Antibody Fv replacements against cytochrome C biogenesis protein

Target, cytochrome C biogenesis protein from Bacillaceae: MEFEFVKVEVLLPEEYIVELRNQLNDIGVLTVGDYDNVVSYSVVKGYWRPLEEANPFNGSKGEISFGTECKMEFKCLMSNIAEVKGLIKRVHPYEEPVINVLPMLS

Starting Fv, numbered sequentially along each chain: VH: QVQLVQSGAEVKKPGSSVKVSCKASGYKFSLKFIHWVRQAPGQGLEWIGVINAEIDKTAYNQKFKGRATITADKSTSTAYMELSSLRSEDTAVYYCARFYQPGGPFGPLVSVWGQGTLVTVSS VL: QIQLTQSPSSLSASVGDRVTITCSASSSVSSIYWYQQKPGKAPKAWIYKTSNLASGVPSRFSGSGSGTDYTLTISSLQPEDFATYYCQQRTLFSWTFGGGTKVEIK

Predicted starting complex, target first:
């Protein structure tokens, strides 16, 4: 089954959202109809535990950590996935950002 | 562990330029978001500017625009900050700093700092 | 351009005292970062994203706030807490620091 569109979800701190949106918009991937810069975001809470192979600069191995981030999301063409993921990885303040790409039926 | 190692102290005359280097060592990673900050004796921290060499973008505190130039060499994992037309009030310790996220999808965006480079501007 | 005003600029307190440092932003920000700096050394990350302690920071430290008003609190001051504390606001391409608060013991 082939999909024309995907939803992209990116976790990042709120203070970085506007510039990431600007960078994505500059490559033309945030246009919906007669509007550009089309993104939404929400505050999410989450847990994780560093495993033995983790090299934490801070935080504790073996303990459940808790944090909050924003989840920025937008729709783009499936054909844009590689370019979008590459741009996010280069612009994102994190070295290994969480980027989820989900196919869309519509 | 990630470390930033800066070039050594410099003594400069007014009107000249200085170029401070900042090399990432002990860990290979991208040259995203290398920030430069200075601190004059007895004073607070003052942001100079930033480079993201992965997208060839720089930004500067307006106070330093026209005098500061931040560059990077990806082949050597080294960032540079050059300050021209030096004055006595440019005497300060100059720091480089970057983001480091060692663990977790919601983990901290920790700033890792170089050791500082004392630049003294005197006649 | 966001301005950060720290208060007080310096303080002197006894071991065991509760110390509160404030950081006020000229307009609303998403979060504030705190640094501890001892004489002759680079600043150390102390509190990130308003309330989260960096690794190795004693639990007597806490951070709170929202909008324009943020605080760093030391519940029971210890001799090793002598330092200058800076608040910071970030965007993807800029940093702004507060003026610092010098904490002196006794």
């Amino acid at each position: 089954m082939e999909f024309e569109f995907v939803k992209v979800e990116v976790l990042l701190p709120e203070e970085y959202i506007v510039e990431l949106r600007n960078q994505l918009n500059d490559i033309g991937v945030l246009t919906v109809g007669d509007y550009d810069n089309v993104v939404s975001y929400s505050v999410v809470k989450g847990y994780w535990r560093p495993l033995e192979e983790a090299n934490p600069f801070n935080g504790s191995k073996g303990e459940i950590s808790f944090g909050t981030e924003c989840k920025m999301e937008f729709k783009c063409l499936m054909s844009n996935i590689a370019e979008v993921k590459g741009l996010i990885k280069r612009v994102h303040p994190y070295e290994e950002p969480v980027i989820n790409v989900l196919p869309m039926l519509s | 562990q990630v470390q930033l190692v800066q070039s050594g102290a410099e003594v400069k005359k007014p009107g000249s330029s200085v170029k401070v280097s900042c090399k990432a060592s002990g860990y290979k990673f991208s040259l995203k978001f290398i920030h430069w900050v200075r601190q004059a004796p007895g004073q607070g921290l003052e942001w100079i500017g930033v480079i993201n060499a992965e997208i060839d973008k720089t930004a500067y505190n307006q106070k330093f625009k026209g005098r500061a130039t931040i560059t990077a060499d990806k082949s050597t994992s080294t960032a540079y900050m050059e300050l021209s037309s030096l004055r006595s009030e440019d005497t300060a310790v100059y720091y480089c700093a970057r983001f480091y996220q060692p663990g977790g999808p919601f983990g901290p965006l920790v700033s890792v700092w170089g050791q500082g480079t004392l630049v003294t501007v005197s006649s | 351009q966001i301005q950060l005003t720290q208060s007080p600029s310096s303080l002197s307190a006894s071991v065991g005292d509760r110390v509160t440092i404030t950081c006020s932003a000229s307009s609303s920000v998403s979060s504030i970062y705190w640094y501890q700096q001892k004489p002759g050394k680079a600043p150390k990350a102390w509190i990130y994203k308003t309330s989260n302690l960096a690794s190795g920071v004693p639990s007597r430290f806490s951070g709170s706030g929202s909008g324009t008003d943020y605080t760093l609190t030391i519940s029971s001051l210890q001799p090793e807490d002598f330092a200058t504390y800076y608040c910071q606001q970030r965007t993807l391409f800029s940093w702004t620091f507060g003026g610092g608060t010098k904490v002196e013991i006794k």

All structures and outcomes below are a structural model's predictions, plausible but unmeasured.

1. Our model suggested that heavy-chain Asn52Asp + Val110Lys greatly hindered recognition of the target. Asn52 had hydrogen-bonded to the backbone of target Arg90, and Val110 had rested against target Phe57. The variant could not be placed reliably, so neither new charge could be singled out. The starting design remained the running best.

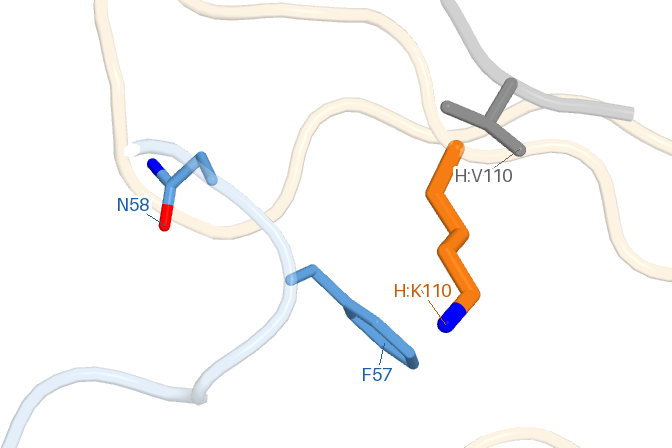
Heavy-chain Val110Lys near target Phe57 and Asn58, with the old side chain gray, the new one orange and target residues blue. In every panel, a dashed line is a polar contact in that particular model; the discussion ignores those that don't recur across predictions.

2. Heavy-chain Lys32Gln + Gly104Arg + Val110Tyr came next. It badly hurt predicted binding and was dropped. Lys32 had hydrogen-bonded to the target backbone at Lys89, His92 and Tyr94, a role suited to an ammonium group. Gly104 had grazed target Trp48, and Val110 had met target Phe57. No dependable complex emerged to separate the effects.

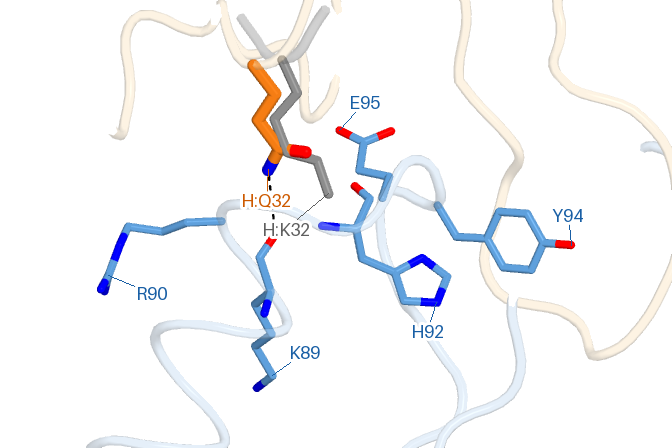
Heavy-chain Lys32Gln near target Lys89, His92 and Tyr94.

3. Given light-chain Leu92Met, the variant was expected to roughly equal the running best in binding. Methionine preserved leucine's contacts with target Tyr16 and Glu19 and reached target Val91, while light-chain Ser31 lost its hydrogen bond to target Glu15. Gain and loss perhaps cancelled, and the candidate was set aside.

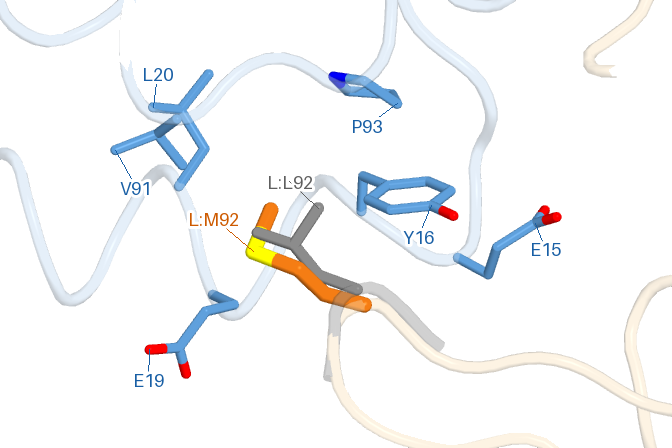
Light-chain Leu92Met near target Tyr16, Glu19 and Val91.

4. Heavy-chain Lys32Asp + light-chain Ser30Lys left the Fv a far weaker predicted binder and was discarded. Ser30 had lain against target Glu14 and Glu15. The new arrangement was uncertain, but aspartate cannot donate the hydrogen bonds that Lys32 had offered the target backbone, which may have contributed.

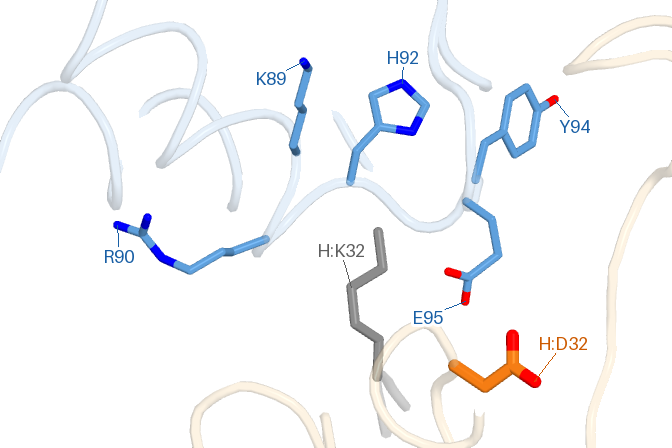
Heavy-chain Lys32Asp, overlaid on the earlier design's pose, near target Lys89, His92 and Tyr94.

5. The model suggested that heavy-chain Phe29Ala + Phe99Tyr + light-chain Thr91Gly hardly affected recognition. Tyr99 stayed against target Pro93 and hydrogen-bonded to target Tyr16, where phenylalanine had only packed. Phe29 and Thr91 had merely brushed the target, so trimming them removed little contact. The starting design stood.

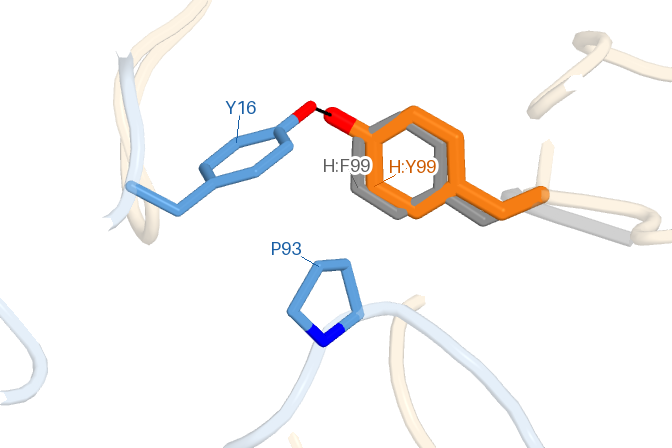
Heavy-chain Phe99Tyr near target Tyr16 and Pro93.

6. The next candidate was heavy-chain Phe33Trp + Phe99Tyr. It helped predicted binding and became the running best. Phe33 had sat against target Val91 and Pro93. Tryptophan, larger and bearing a ring NH, covered target Tyr16 and Pro93 and hydrogen-bonded to the Val91 backbone, while Tyr99 made only glancing contact. The indole plausibly outweighed losses elsewhere, including the salt bridge from heavy-chain Lys57 to target Glu19, although neither replacement was tested alone.

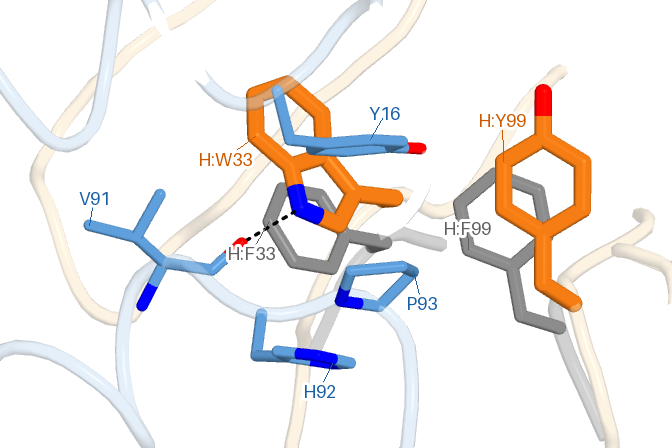
Heavy-chain Phe33Trp + Phe99Tyr near target Tyr16, Val91 and Pro93.

7. Given heavy-chain Gly104Asp + Gly107Glu + Leu109Asp, binding was expected to fall short of the running best, which was retained. Glu107 lay against target Trp48 instead of making glycine's backbone hydrogen bond to target Tyr94. Neither aspartate held a steady contact. Losing the nonpolar fit of Leu109 against target Pro93 and Tyr94 was one likely cost.

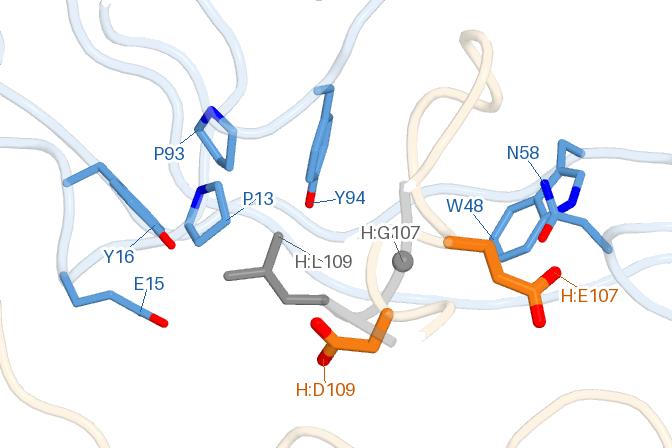
Heavy-chain Leu109Asp + Gly107Glu near target Trp48, Pro93 and Tyr94.

8. Heavy-chain Pro108Gly + light-chain Thr91Gly + light-chain Leu92Met made the Fv a stronger predicted binder, and all three were carried forward. Pro108 had lacked a steady contact in the running best, whereas the Gly108 backbone hydrogen-bonded to target Tyr94. Gly91 skimmed target Glu15, and Met92 met target Val18 in place of Tyr16. The heavy-chain Lys57 salt bridge also returned. Glycine's flexibility and free NH may have helped at 108, but the gain belonged to the combination.

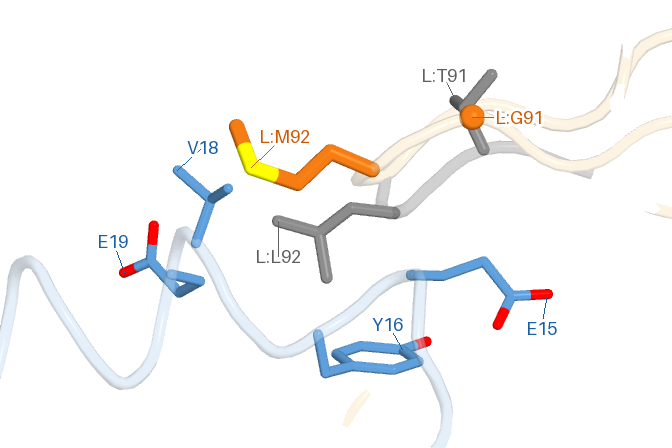
Light-chain Leu92Met + Thr91Gly near target Glu15, Tyr16, Val18 and Glu19.

9. Our model suggested that heavy-chain Gly104Ser enhanced recognition, making it the running best. Serine settled against target Trp48, where glycine had held no lasting contact. Heavy-chain Gln101 gained a hydrogen bond to the backbone of target Glu95, though heavy-chain Pro105 left Trp48. The small side chain apparently helped partly by reseating the CDR-H3 loop.

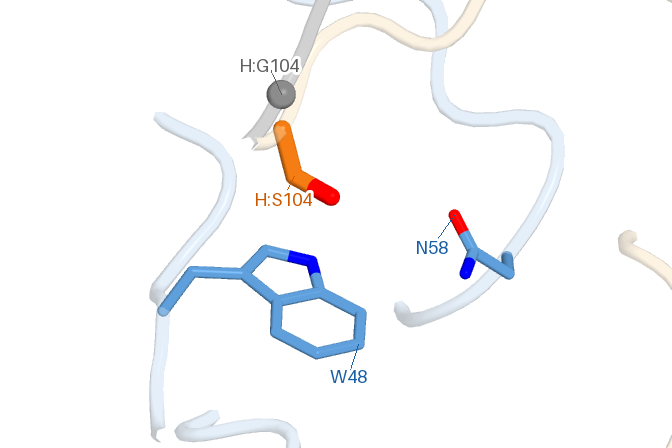
Heavy-chain Gly104Ser near target Trp48 and Asn58.

10. Heavy-chain Trp33Ser + Arg98Tyr + light-chain Phe93His followed. It severely hurt modelled binding and was dropped. Ser33 kept none of tryptophan's contacts, neutral Tyr98 lost arginine's salt bridge to target Glu95, and His93 scarcely reached target Glu19, where phenylalanine had packed. Several heavy-chain contacts with target Arg90 also vanished, so the damage was probably shared.

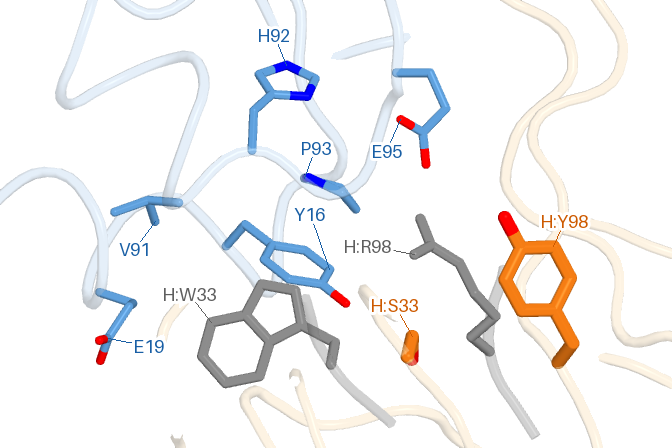
Heavy-chain Trp33Ser + Arg98Tyr near target Tyr16, Pro93 and Glu95.

11. With heavy-chain Ile55Lys, the variant was expected to fall far short of the running best and was rejected. Lysine kept isoleucine's contacts with target Arg90 and Val91 and added a hydrogen bond to target Gln23. However, it put positive charge beside Arg90, and heavy-chain Lys57 lost its salt bridge to target Glu19. These electrostatic costs presumably outweighed the new bond.

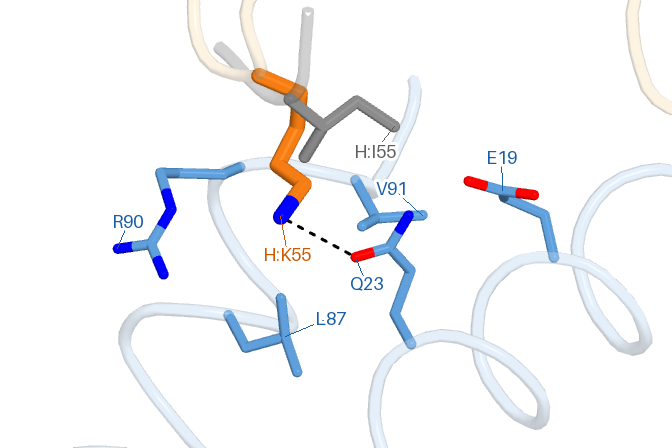
Heavy-chain Ile55Lys near target Gln23, Arg90 and Val91.

12. Heavy-chain Trp33Phe + Ser104Ala left a much weaker binder in the model and was not kept. Phenylalanine touched target Val91 and Pro93 but lacked tryptophan's hydrogen bond and its reach to target Tyr16 and Glu19. Alanine only grazed target Trp48, and heavy-chain Gln101 released target Glu95. Either replacement, or both, could have been responsible.

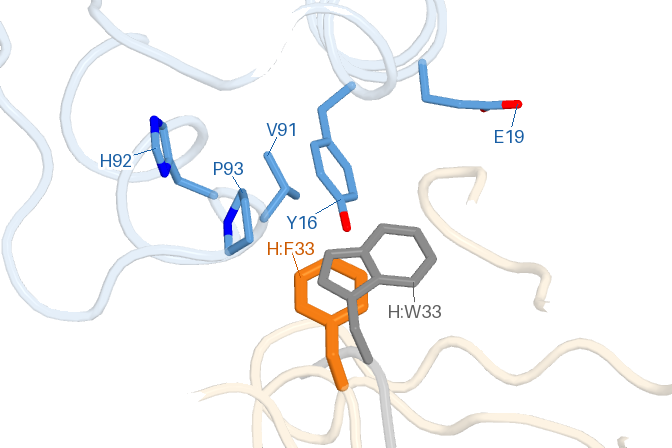
Heavy-chain Trp33Phe near target Tyr16, Glu19, Val91 and Pro93.

13. The model suggested that heavy-chain Lys32Ile + Ser104Met + Val110Met sharply hindered recognition, so the running best stood. Without a trustworthy pose, the fate of the contacts with target Trp48 and Phe57 was unknown. Isoleucine's side chain cannot reproduce lysine's hydrogen bonds, a possible cause consistent with candidates 2 and 4.

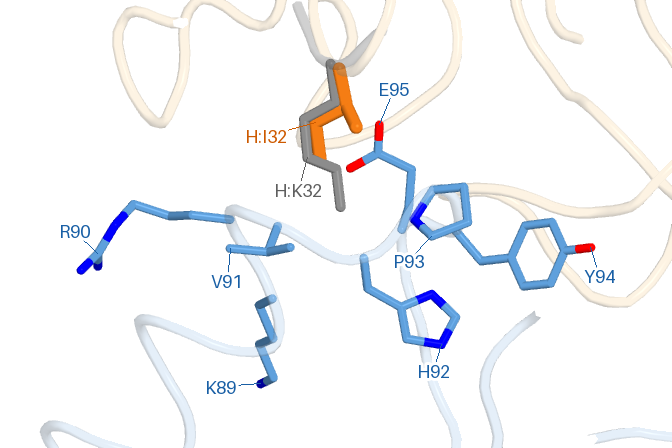
Heavy-chain Lys32Ile, overlaid on the earlier design's pose, near target Lys89, His92 and Tyr94.

14. Next came light-chain Phe93Tyr. It left predicted binding about the same and was not adopted. The ring stayed against target Glu19 and added a hydrogen bond to it, while heavy-chain Lys57 lost its salt bridge there. The glutamate seemed simply to have traded partners.

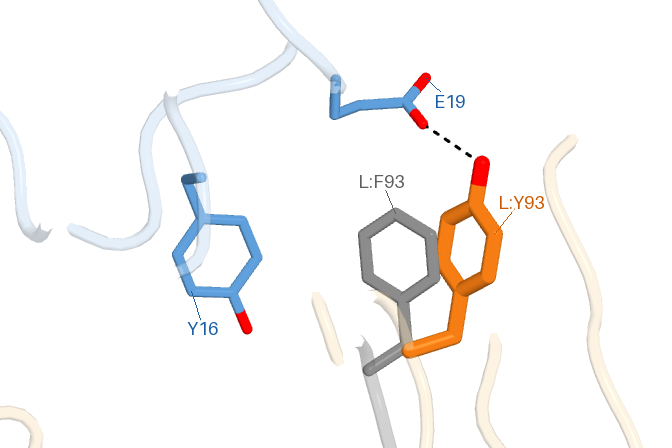
Light-chain Phe93Tyr near target Tyr16 and Glu19.

15. Given heavy-chain Phe29Trp + Glu54His + Leu109Asp, the variant was expected to bind less well than the running best and was discarded. Trp29 made no steady contact, and His54 lay against target Arg90 as glutamate had. Leu109 had nestled among target Pro13, Glu15, Tyr16, Pro93 and Tyr94, whereas aspartate met only target Phe57. As in candidate 7, a carboxylate appeared ill suited to that largely nonpolar site.

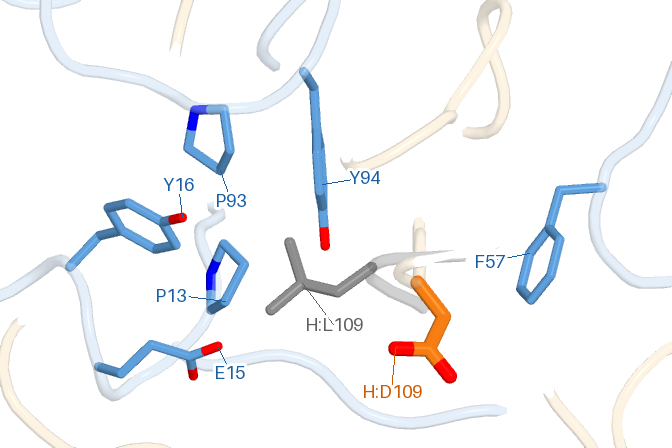
Heavy-chain Leu109Asp near target Tyr16, Phe57, Pro93 and Tyr94.

16. Heavy-chain Pro102Ala + Gly103Phe + light-chain Lys49His left the Fv a weaker predicted binder and was dropped. Ala102 kept proline's contact with target Phe57 but not Tyr94, and bulky Phe103 found no steady partner. His49 lost lysine's salt bridge to target Glu69. Both altered loop shape and lost charge pairing may have mattered.

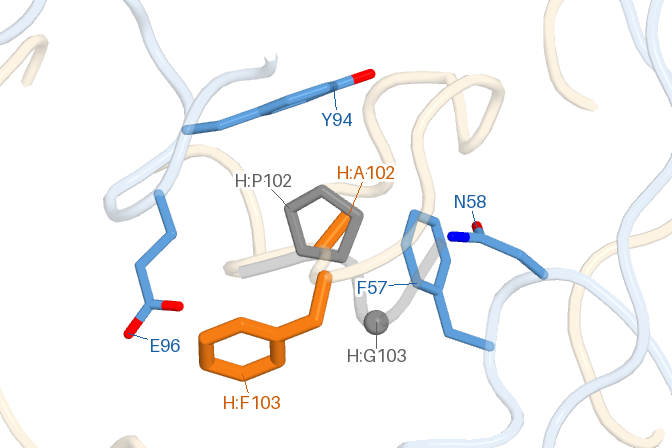
Heavy-chain Pro102Ala + Gly103Phe near target Phe57, Asn58 and Tyr94.

17. Our model suggested that heavy-chain Phe29Asn + Pro102Tyr + Gly103Ile hindered recognition, and it was not kept. Tyr102 met target Asn58 instead of Phe57 and Tyr94, while Asn29 and Ile103 held no stable contacts. As in candidate 16, heavy-chain Phe106 lost its backbone hydrogen bond to target Asn58, hinting that the proline-glycine pair shaped the loop.

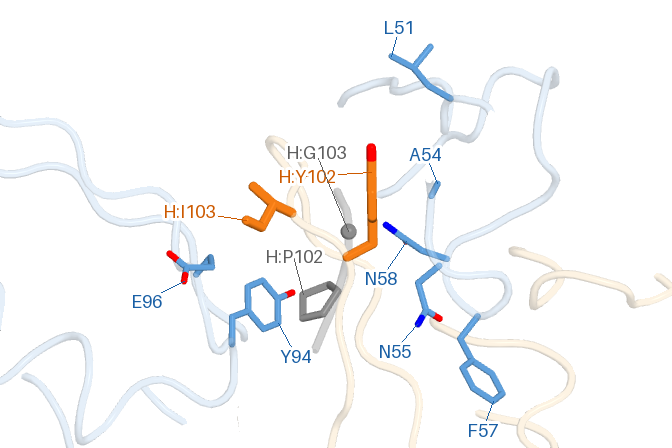
Heavy-chain Pro102Tyr + Gly103Ile near target Phe57, Asn58 and Tyr94.

Candidate 9 was the overall best, predicted to bind far better than the start. It carried heavy-chain Phe33Trp + Phe99Tyr + Gly104Ser + Pro108Gly and light-chain Thr91Gly + Leu92Met.

Final sequence: VH: QVQLVQSGAEVKKPGSSVKVSCKASGYKFSLKWIHWVRQAPGQGLEWIGVINAEIDKTAYNQKFKGRATITADKSTSTAYMELSSLRSEDTAVYYCARYYQPGSPFGGLVSVWGQGTLVTVSS VL: QIQLTQSPSSLSASVGDRVTITCSASSSVSSIYWYQQKPGKAPKAWIYKTSNLASGVPSRFSGSGSGTDYTLTISSLQPEDFATYYCQQRGMFSWTFGGGTKVEIK

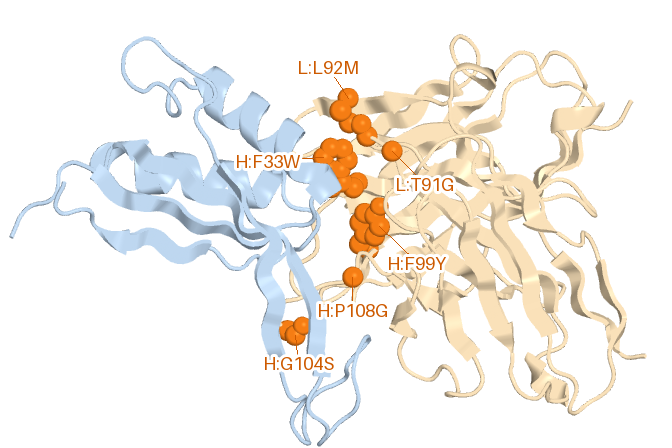
The final complex, with the target pale blue, the binder pale orange and side chains that differ from the start as orange spheres.

The predictions favored a binder that grips target Lys89 through Glu95 with its heavy chain. Lys32, Trp33 and Asn52 supplied hydrogen bonds to the target backbone, Arg98 paired with target Glu95, uncharged Ile55 sat beside target Arg90, and nonpolar Leu109 covered target Pro93 and Tyr94. Along CDR-H3, they favored Pro102, glycines at 103 and 108, and serine at 104, with aromatic Phe106 against target Trp48. Light-chain Lys49 added a charge partner for target Glu69.

The predictions disfavored positive charge at heavy-chain 55. Combined replacements also argued, less directly, against losing heavy-chain Lys32, shrinking Trp33, or placing bulk at 103 or aspartate at 109. An extra hydrogen bond did not by itself guarantee better predicted binding, especially when a salt bridge was lost alongside it.